The target is a SAM domain-containing protein from Euteleostomi.

Target sequence: VAEVKEPCSLPMLSVDMENKENGSVGVKNSVENGRPPDPADWAVMDVVNYFRTAGFEEQANVFQEQEIDGKSLLLMTRNDVLTGLQLKLGPALKIYEYHVKPLQTKHLKNSSS

Starting nanobody, numbered sequentially along the chain: EVQLQASGGGLVQAGGSLRLSCAASRSISGSIRLGWYRQAPGKQRELVASILGRAVTNYPDSVKGRFAISRDNAENTVYLQMNSLKPEDTAVYYCNTIYADYREFWGQGTQVTVSS

All structures and binding effects here are computed, not measured.

## Trial 1: G53H/Y59L

In the binder's CDR2, Gly53 grazes the target's Gln66 and Ile68, while Tyr59 makes no steady contact. Predicted affinity is severely compromised. No reliable pose emerges. Histidine may be too large for the space at 53, though losing Tyr59 could also matter.

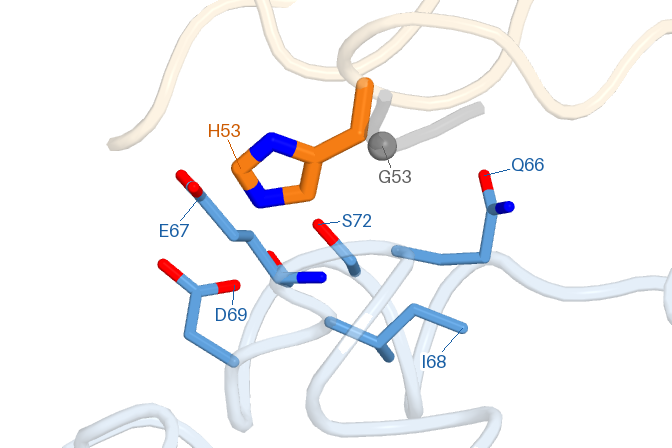
G53H near the target's Gln66, Ile68 and Ser72, with the old side chain gray, the new one orange and target residues blue. The close-ups each come from a single predicted structure, whose polar contacts are dashed; some don't hold up in repeat predictions, and the text doesn't count them.

## Trial 2: L52T/V56I

CDR2's Leu52 lies against the target's Ser72, Leu75 and Met76, and Val56 against its Gln66, Asp80, Gly84 and Leu85. The mutant is predicted to bind far less readily. It has no dependable pose. Threonine offers less hydrophobic surface and isoleucine needs more room, so either could spoil the fit.

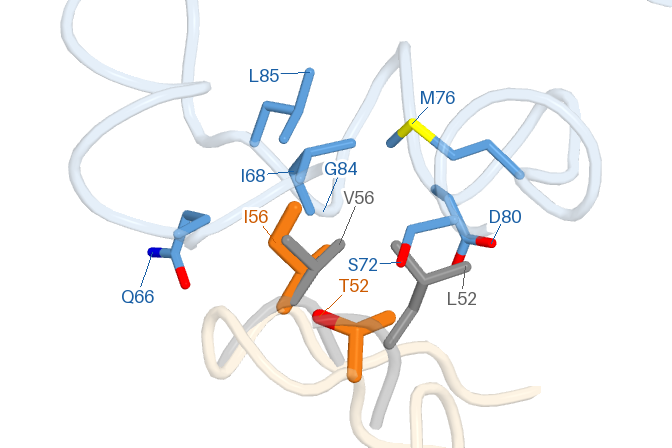
L52T/V56I on the earlier pose, near the target's Ser72, Met76 and Leu85.

## Trial 3: A55L

The backbone of CDR2's Ala55 hydrogen-bonds to the target's Gln66. For A55L, predicted binding is much lower. The model cannot place the binder with confidence. Leucine has the same backbone groups, so its bulk probably crowds the site or distorts the loop.

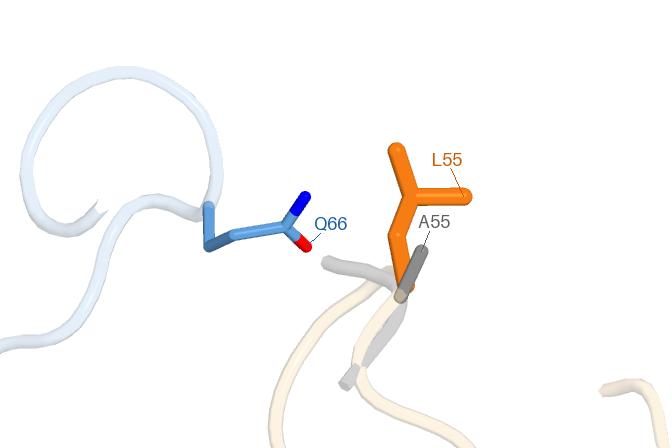
A55L beside the target's Gln66.

## Trial 4: N58Y/Y102S

CDR2's Asn58 rests on the target's Asn79. CDR3's Tyr102 covers the target's Lys71 and Leu75 and hydrogen-bonds to the Lys71 backbone. With these mutations, affinity will probably fall sharply. The pose is uncertain, and either the ring added at 58 or the ring removed at 102 could be responsible.

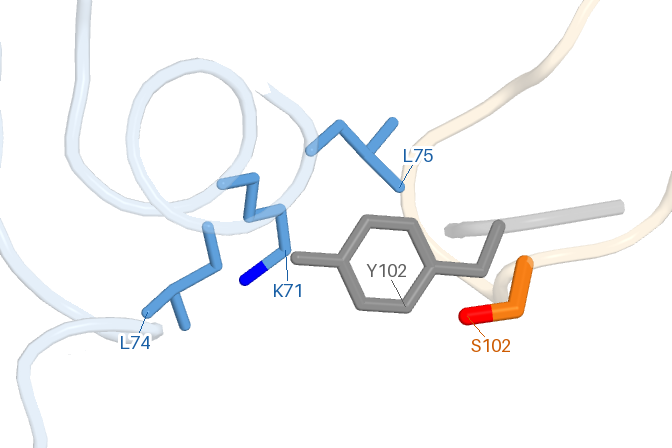
Y102S on the earlier pose, near the target's Lys71, Leu74 and Leu75.

## Trial 5: A100W

CDR3's Ala100 only brushes the target's Lys71. Predicted affinity improves, and this becomes the current lead. The indole packs against the target's Ala40, Lys71, Leu75 and His107, and that added burial plausibly helps.

The surrounding contacts shift too. The binder's Ser31 now hydrogen-bonds to the target's Asp69 and rests on its Lys71. The binder's Tyr102 moves its hydrogen bond to the target's Leu74 backbone, while Ile32 and Ile98 ease off the target's Leu75.

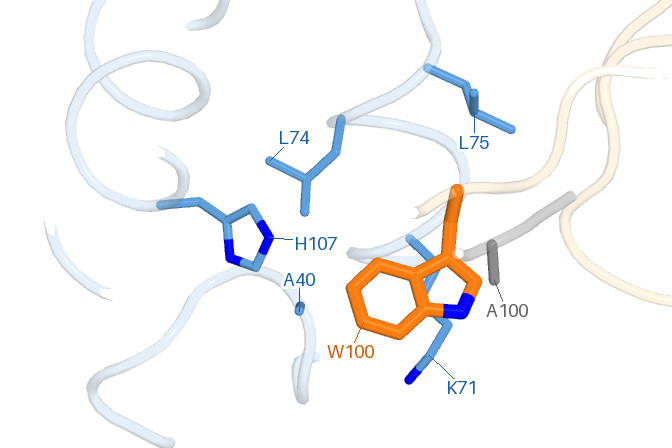
A100W among the target's Ala40, Lys71, Leu75 and His107, with the old binder laid onto the new pose.

## Trial 6: I32W/R33N

In CDR1, Ile32 now skims the target's Leu75, and Arg33 forms a salt bridge with its Asp80. The mutant is expected to bind much less readily than the current lead. No convincing complex forms. Asparagine is too short and neutral to replace the bridge, and tryptophan may add crowding.

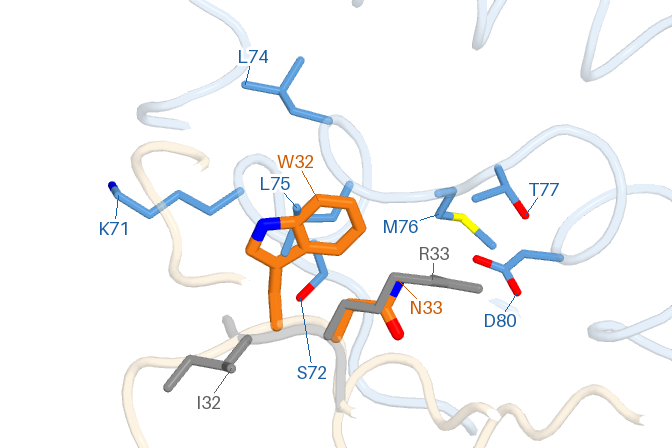
I32W/R33N on the earlier pose, near the target's Leu75 and Asp80.

## Trial 7: R33L/A55V

The binder's Arg33 pairs with the target's Asp80, and its Ala55 backbone bonds to the target's Gln66. Computed binding is far lower. The pose is again unresolved. Leucine cannot pair with a carboxylate, and valine enlarges a position that has already rejected leucine, so both are suspects.

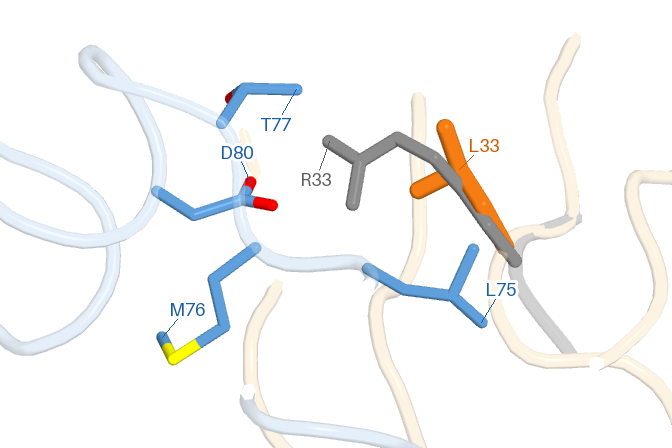
R33L on the earlier pose, near the target's Leu75 and Asp80.

## Trial 8: S31H/Y99F

CDR1's Ser31 hydrogen-bonds to the target's Asp69 and touches its Lys71, while CDR3's Tyr99 grazes its Leu75. Affinity will probably decrease. His31 keeps the Lys71 contact but loses the hydrogen bond, whereas Phe99 sits much as tyrosine did. The missing bond is the likelier cause.

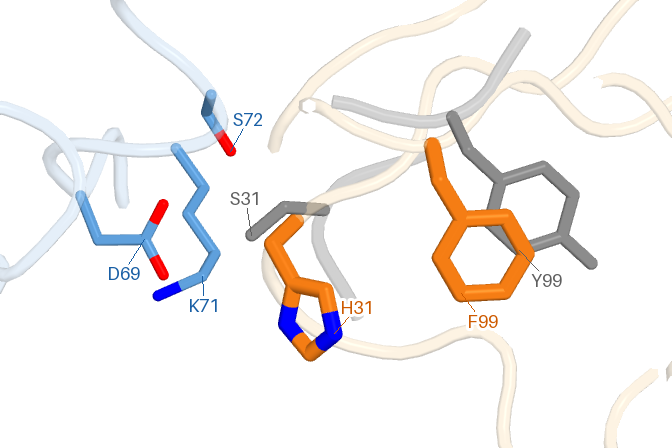
S31H/Y99F, with the target's Asp69, Lys71 and Ser72.

## Trial 9: R33Q/V56I

The binder's Arg33 bridges to the target's Asp80. Its Val56 nestles among the target's Gln66, Asp80, Gly84 and Leu85, with a backbone hydrogen bond to Gln66. Predicted affinity is badly compromised. There is no trustworthy pose. Glutamine is polar but uncharged, and isoleucine may overfill its niche, but their effects cannot be separated.

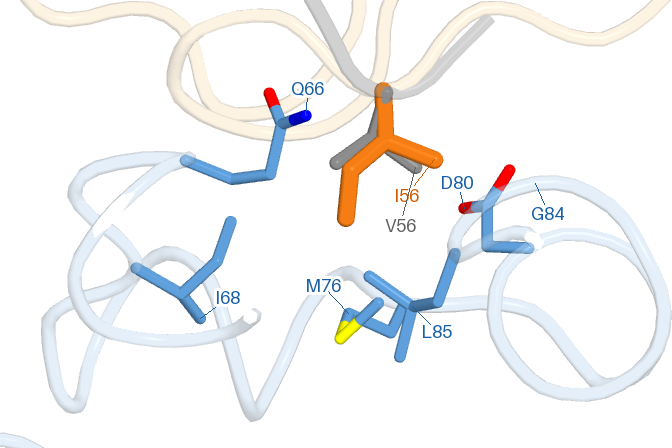
V56I on the earlier pose, near the target's Gln66, Asp80, Gly84 and Leu85.

## Trial 10: R54K

CDR2's Arg54 lies along the target's Gln66 and Glu67, forming a salt bridge with Glu67, a hydrogen bond to the Glu65 backbone and a backbone-to-backbone bond with Gln66. The mutant is predicted to bind about as before, and is not carried forward. Lysine keeps the packing and the Gln66 bond, so the other two interactions seem dispensable.

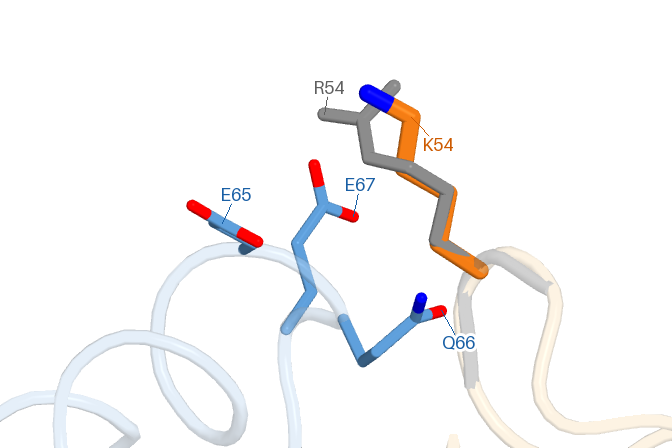
R54K beside the target's Glu65, Gln66 and Glu67.

## Trial 11: G53A/R54K

The binder's Gly53 grazes the target's Gln66 and Ile68, and Arg54 engages the target's Glu65 through Glu67. For this pair, predicted binding is higher, and both mutations join the current lead. Ala53 lightly touches the target's Gln66, Glu67, Ile68 and Ser72, while Lys54 keeps its packing and backbone bond with Gln66. Since R54K alone was neutral, alanine probably supplies the gain, filling a small gap or steadying the loop.

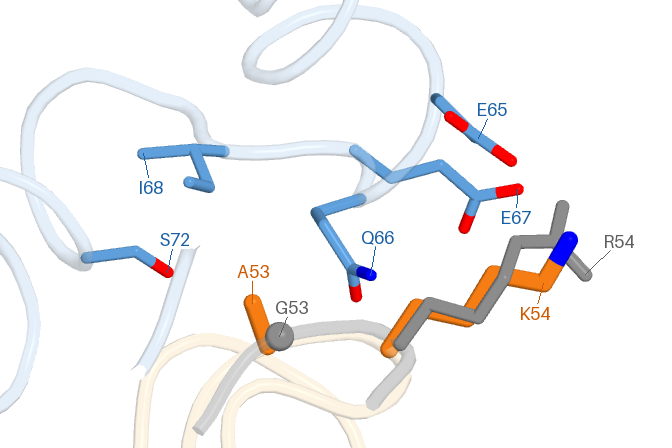
G53A/R54K near the target's Gln66, Glu67, Ile68 and Ser72.

## Trial 12: Y99F

The binder's Tyr99 has only a glancing contact with the target's Leu75. Affinity will probably stay put, and the current lead stands. Phenylalanine makes the same faint contact, so the hydroxyl seems unimportant. That further implicates S31H in trial 8.

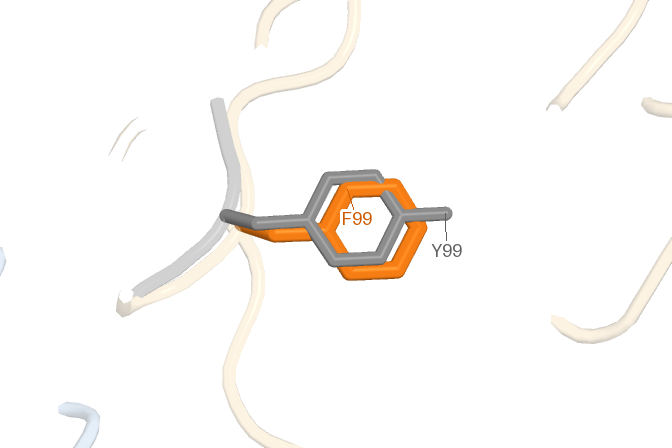
Y99F, with no target residue close enough to draw.

## Trial 13: V56H/N58Q

The binder's Val56 packs among the target's Gln66, Asp80, Gly84 and Leu85. Its Asn58 touches the target's Asn79 and now hydrogen-bonds to its Thr83. Predicted affinity is heavily compromised. No clear pose is found. A polar ring probably suits the valine's niche poorly, though the longer amide at 58 may contribute.

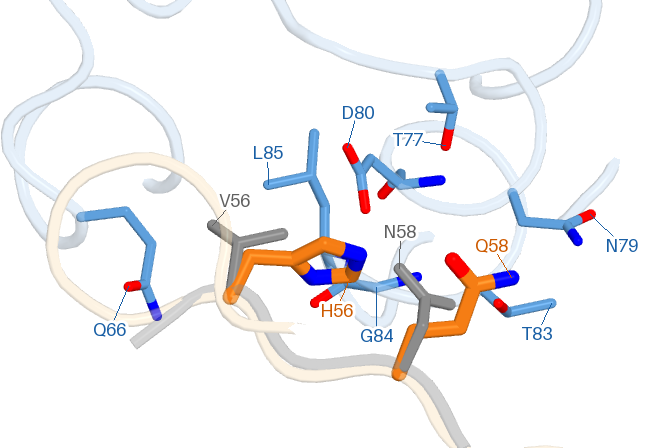
V56H/N58Q on the earlier pose, near the target's Asn79, Thr83 and Leu85.

## Trial 14: I98M/W100M

In CDR3, Ile98 brushes the target's Leu75, and Trp100 covers its Ala40, Lys71 and Leu75. The mutant is predicted to bind far less readily. Met98 packs against Leu75, but Met100 reaches only Lys71, and the binder's Arg33 loses a hydrogen bond to the target's Leu75 backbone. Two flexible side chains may unsettle this patch, though neither can be singled out.

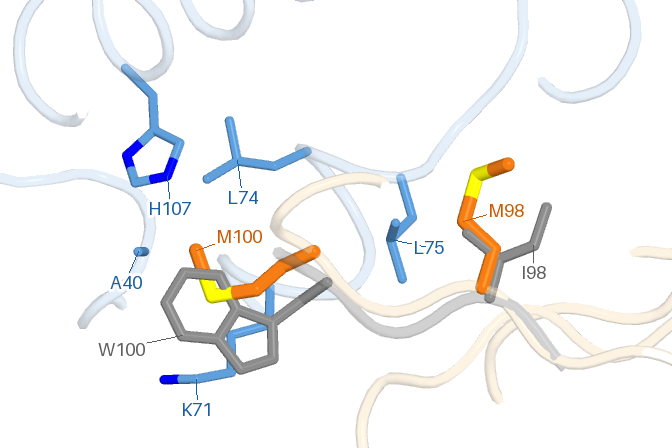
I98M/W100M near the target's Ala40, Lys71 and Leu75.

## Trial 15: N58D/W100A

The binder's Asn58 contacts the target's Asn79 and Thr83, and Trp100 spans the target's Ala40, Lys71 and Leu75. Computed binding is higher, making this the current lead. Ala100 packs only against Lys71, and Asp58 sits near the target's Asp80, where like charges should repel. These contacts do not explain the gain, and neither mutation can take the credit alone. The indole is apparently dispensable in this background.

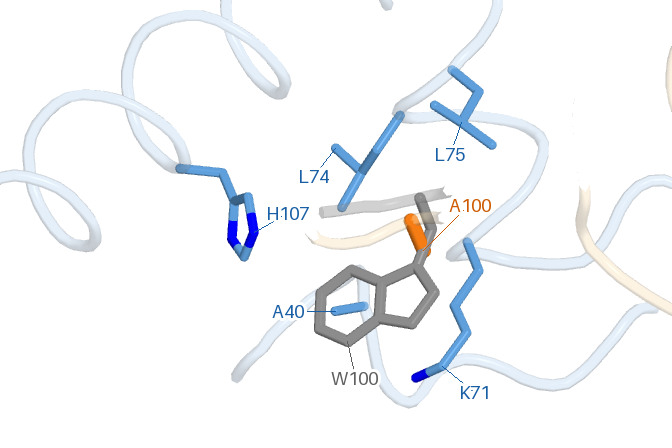
W100A near the target's Ala40, Lys71, Leu75 and His107.

## Trial 16: V56T/Y102F

The binder's Val56 sits against the target's Gln66, Asp80, Gly84 and Leu85. Its Tyr102 packs with the target's Leu75 and Leu108 and hydrogen-bonds to the Leu74 backbone. Affinity will probably drop steeply. No credible pose remains. Both mutations roughly preserve shape, which suggests that chemistry matters: threonine brings a hydroxyl into a partly hydrophobic niche, and phenylalanine removes one able to bond to the target.

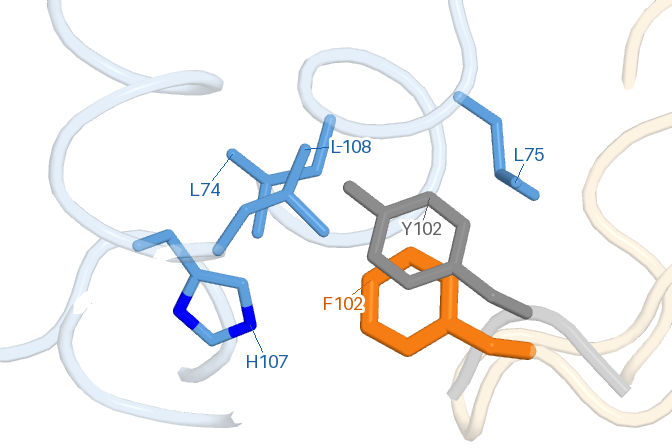
Y102F on the earlier pose, near the target's Leu74, Leu75 and Leu108.

## Trial 17: I32V/Y99Q

The binder's Ile32 and Tyr99 both skim the target's Leu75. Predicted affinity is essentially unaltered, so the current lead is kept. Val32 and Gln99 stay just as peripheral, which probably explains the tolerance. The binder's Tyr102 gains a contact with the target's His107, to no evident benefit.

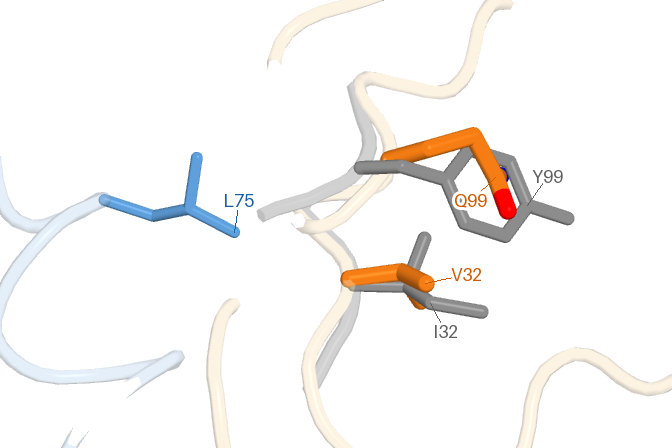
I32V/Y99Q near the target's Leu75.

## Trial 18: S31R

The binder's Ser31 hydrogen-bonds to the target's Asp69 and rests on its Lys71. The mutant is expected to bind less readily and is set aside. Arg31 makes a salt bridge with Asp69 but loses the Lys71 packing. As with histidine, a larger side chain seems a poorer fit, and here a positive charge near Lys71 may add to the cost.

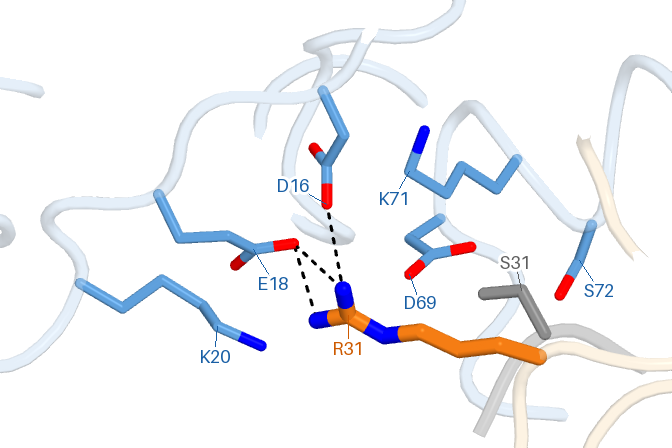
S31R near the target's Asp69 and Lys71, with the old binder laid onto the new pose.

## What the target wants

The best design comes from trial 15 and carries G53A/R54K/N58D, with position 100 back at alanine. It is predicted to bind far better than the starting nanobody, with a confidently modelled interface.

Final sequence: EVQLQASGGGLVQAGGSLRLSCAASRSISGSIRLGWYRQAPGKQRELVASILAKAVTDYPDSVKGRFAISRDNAENTVYLQMNSLKPEDTAVYYCNTIYADYREFWGQGTQVTVSS

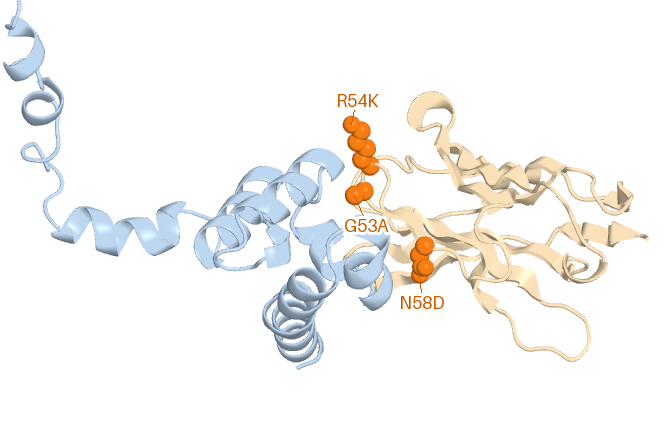
The final complex, with the target pale blue, the binder pale orange and side chains that differ from the start as orange spheres.

The predictions favor a closely fitted CDR2: leucine at 52 against the target's Leu75 and Met76, alanine at 53 against its Ile68, and valine at 56 by its Gly84 and Leu85. The binder's backbone at 54 and 55 holds the target's Gln66, with lysine or arginine at 54 and a small side chain at 55.

Around that loop, they favor the binder's Ser31 for the target's Asp69, Arg33 for its Asp80, and Tyr102 for its Leu74 backbone and nearby leucines. Support for positions 33, 52, 56 and 102 comes from paired mutations, so their individual weights are uncertain. Position 99 is permissive, 32 accepts valine, and 100 can be tryptophan or alanine depending on context. Aspartate at 58 is accepted, for reasons that remain unclear.

The predictions argue against bulky side chains at 31, 53 and 55, a neutral residue at 33, added size or polarity at 56, and removing the hydroxyl at 102.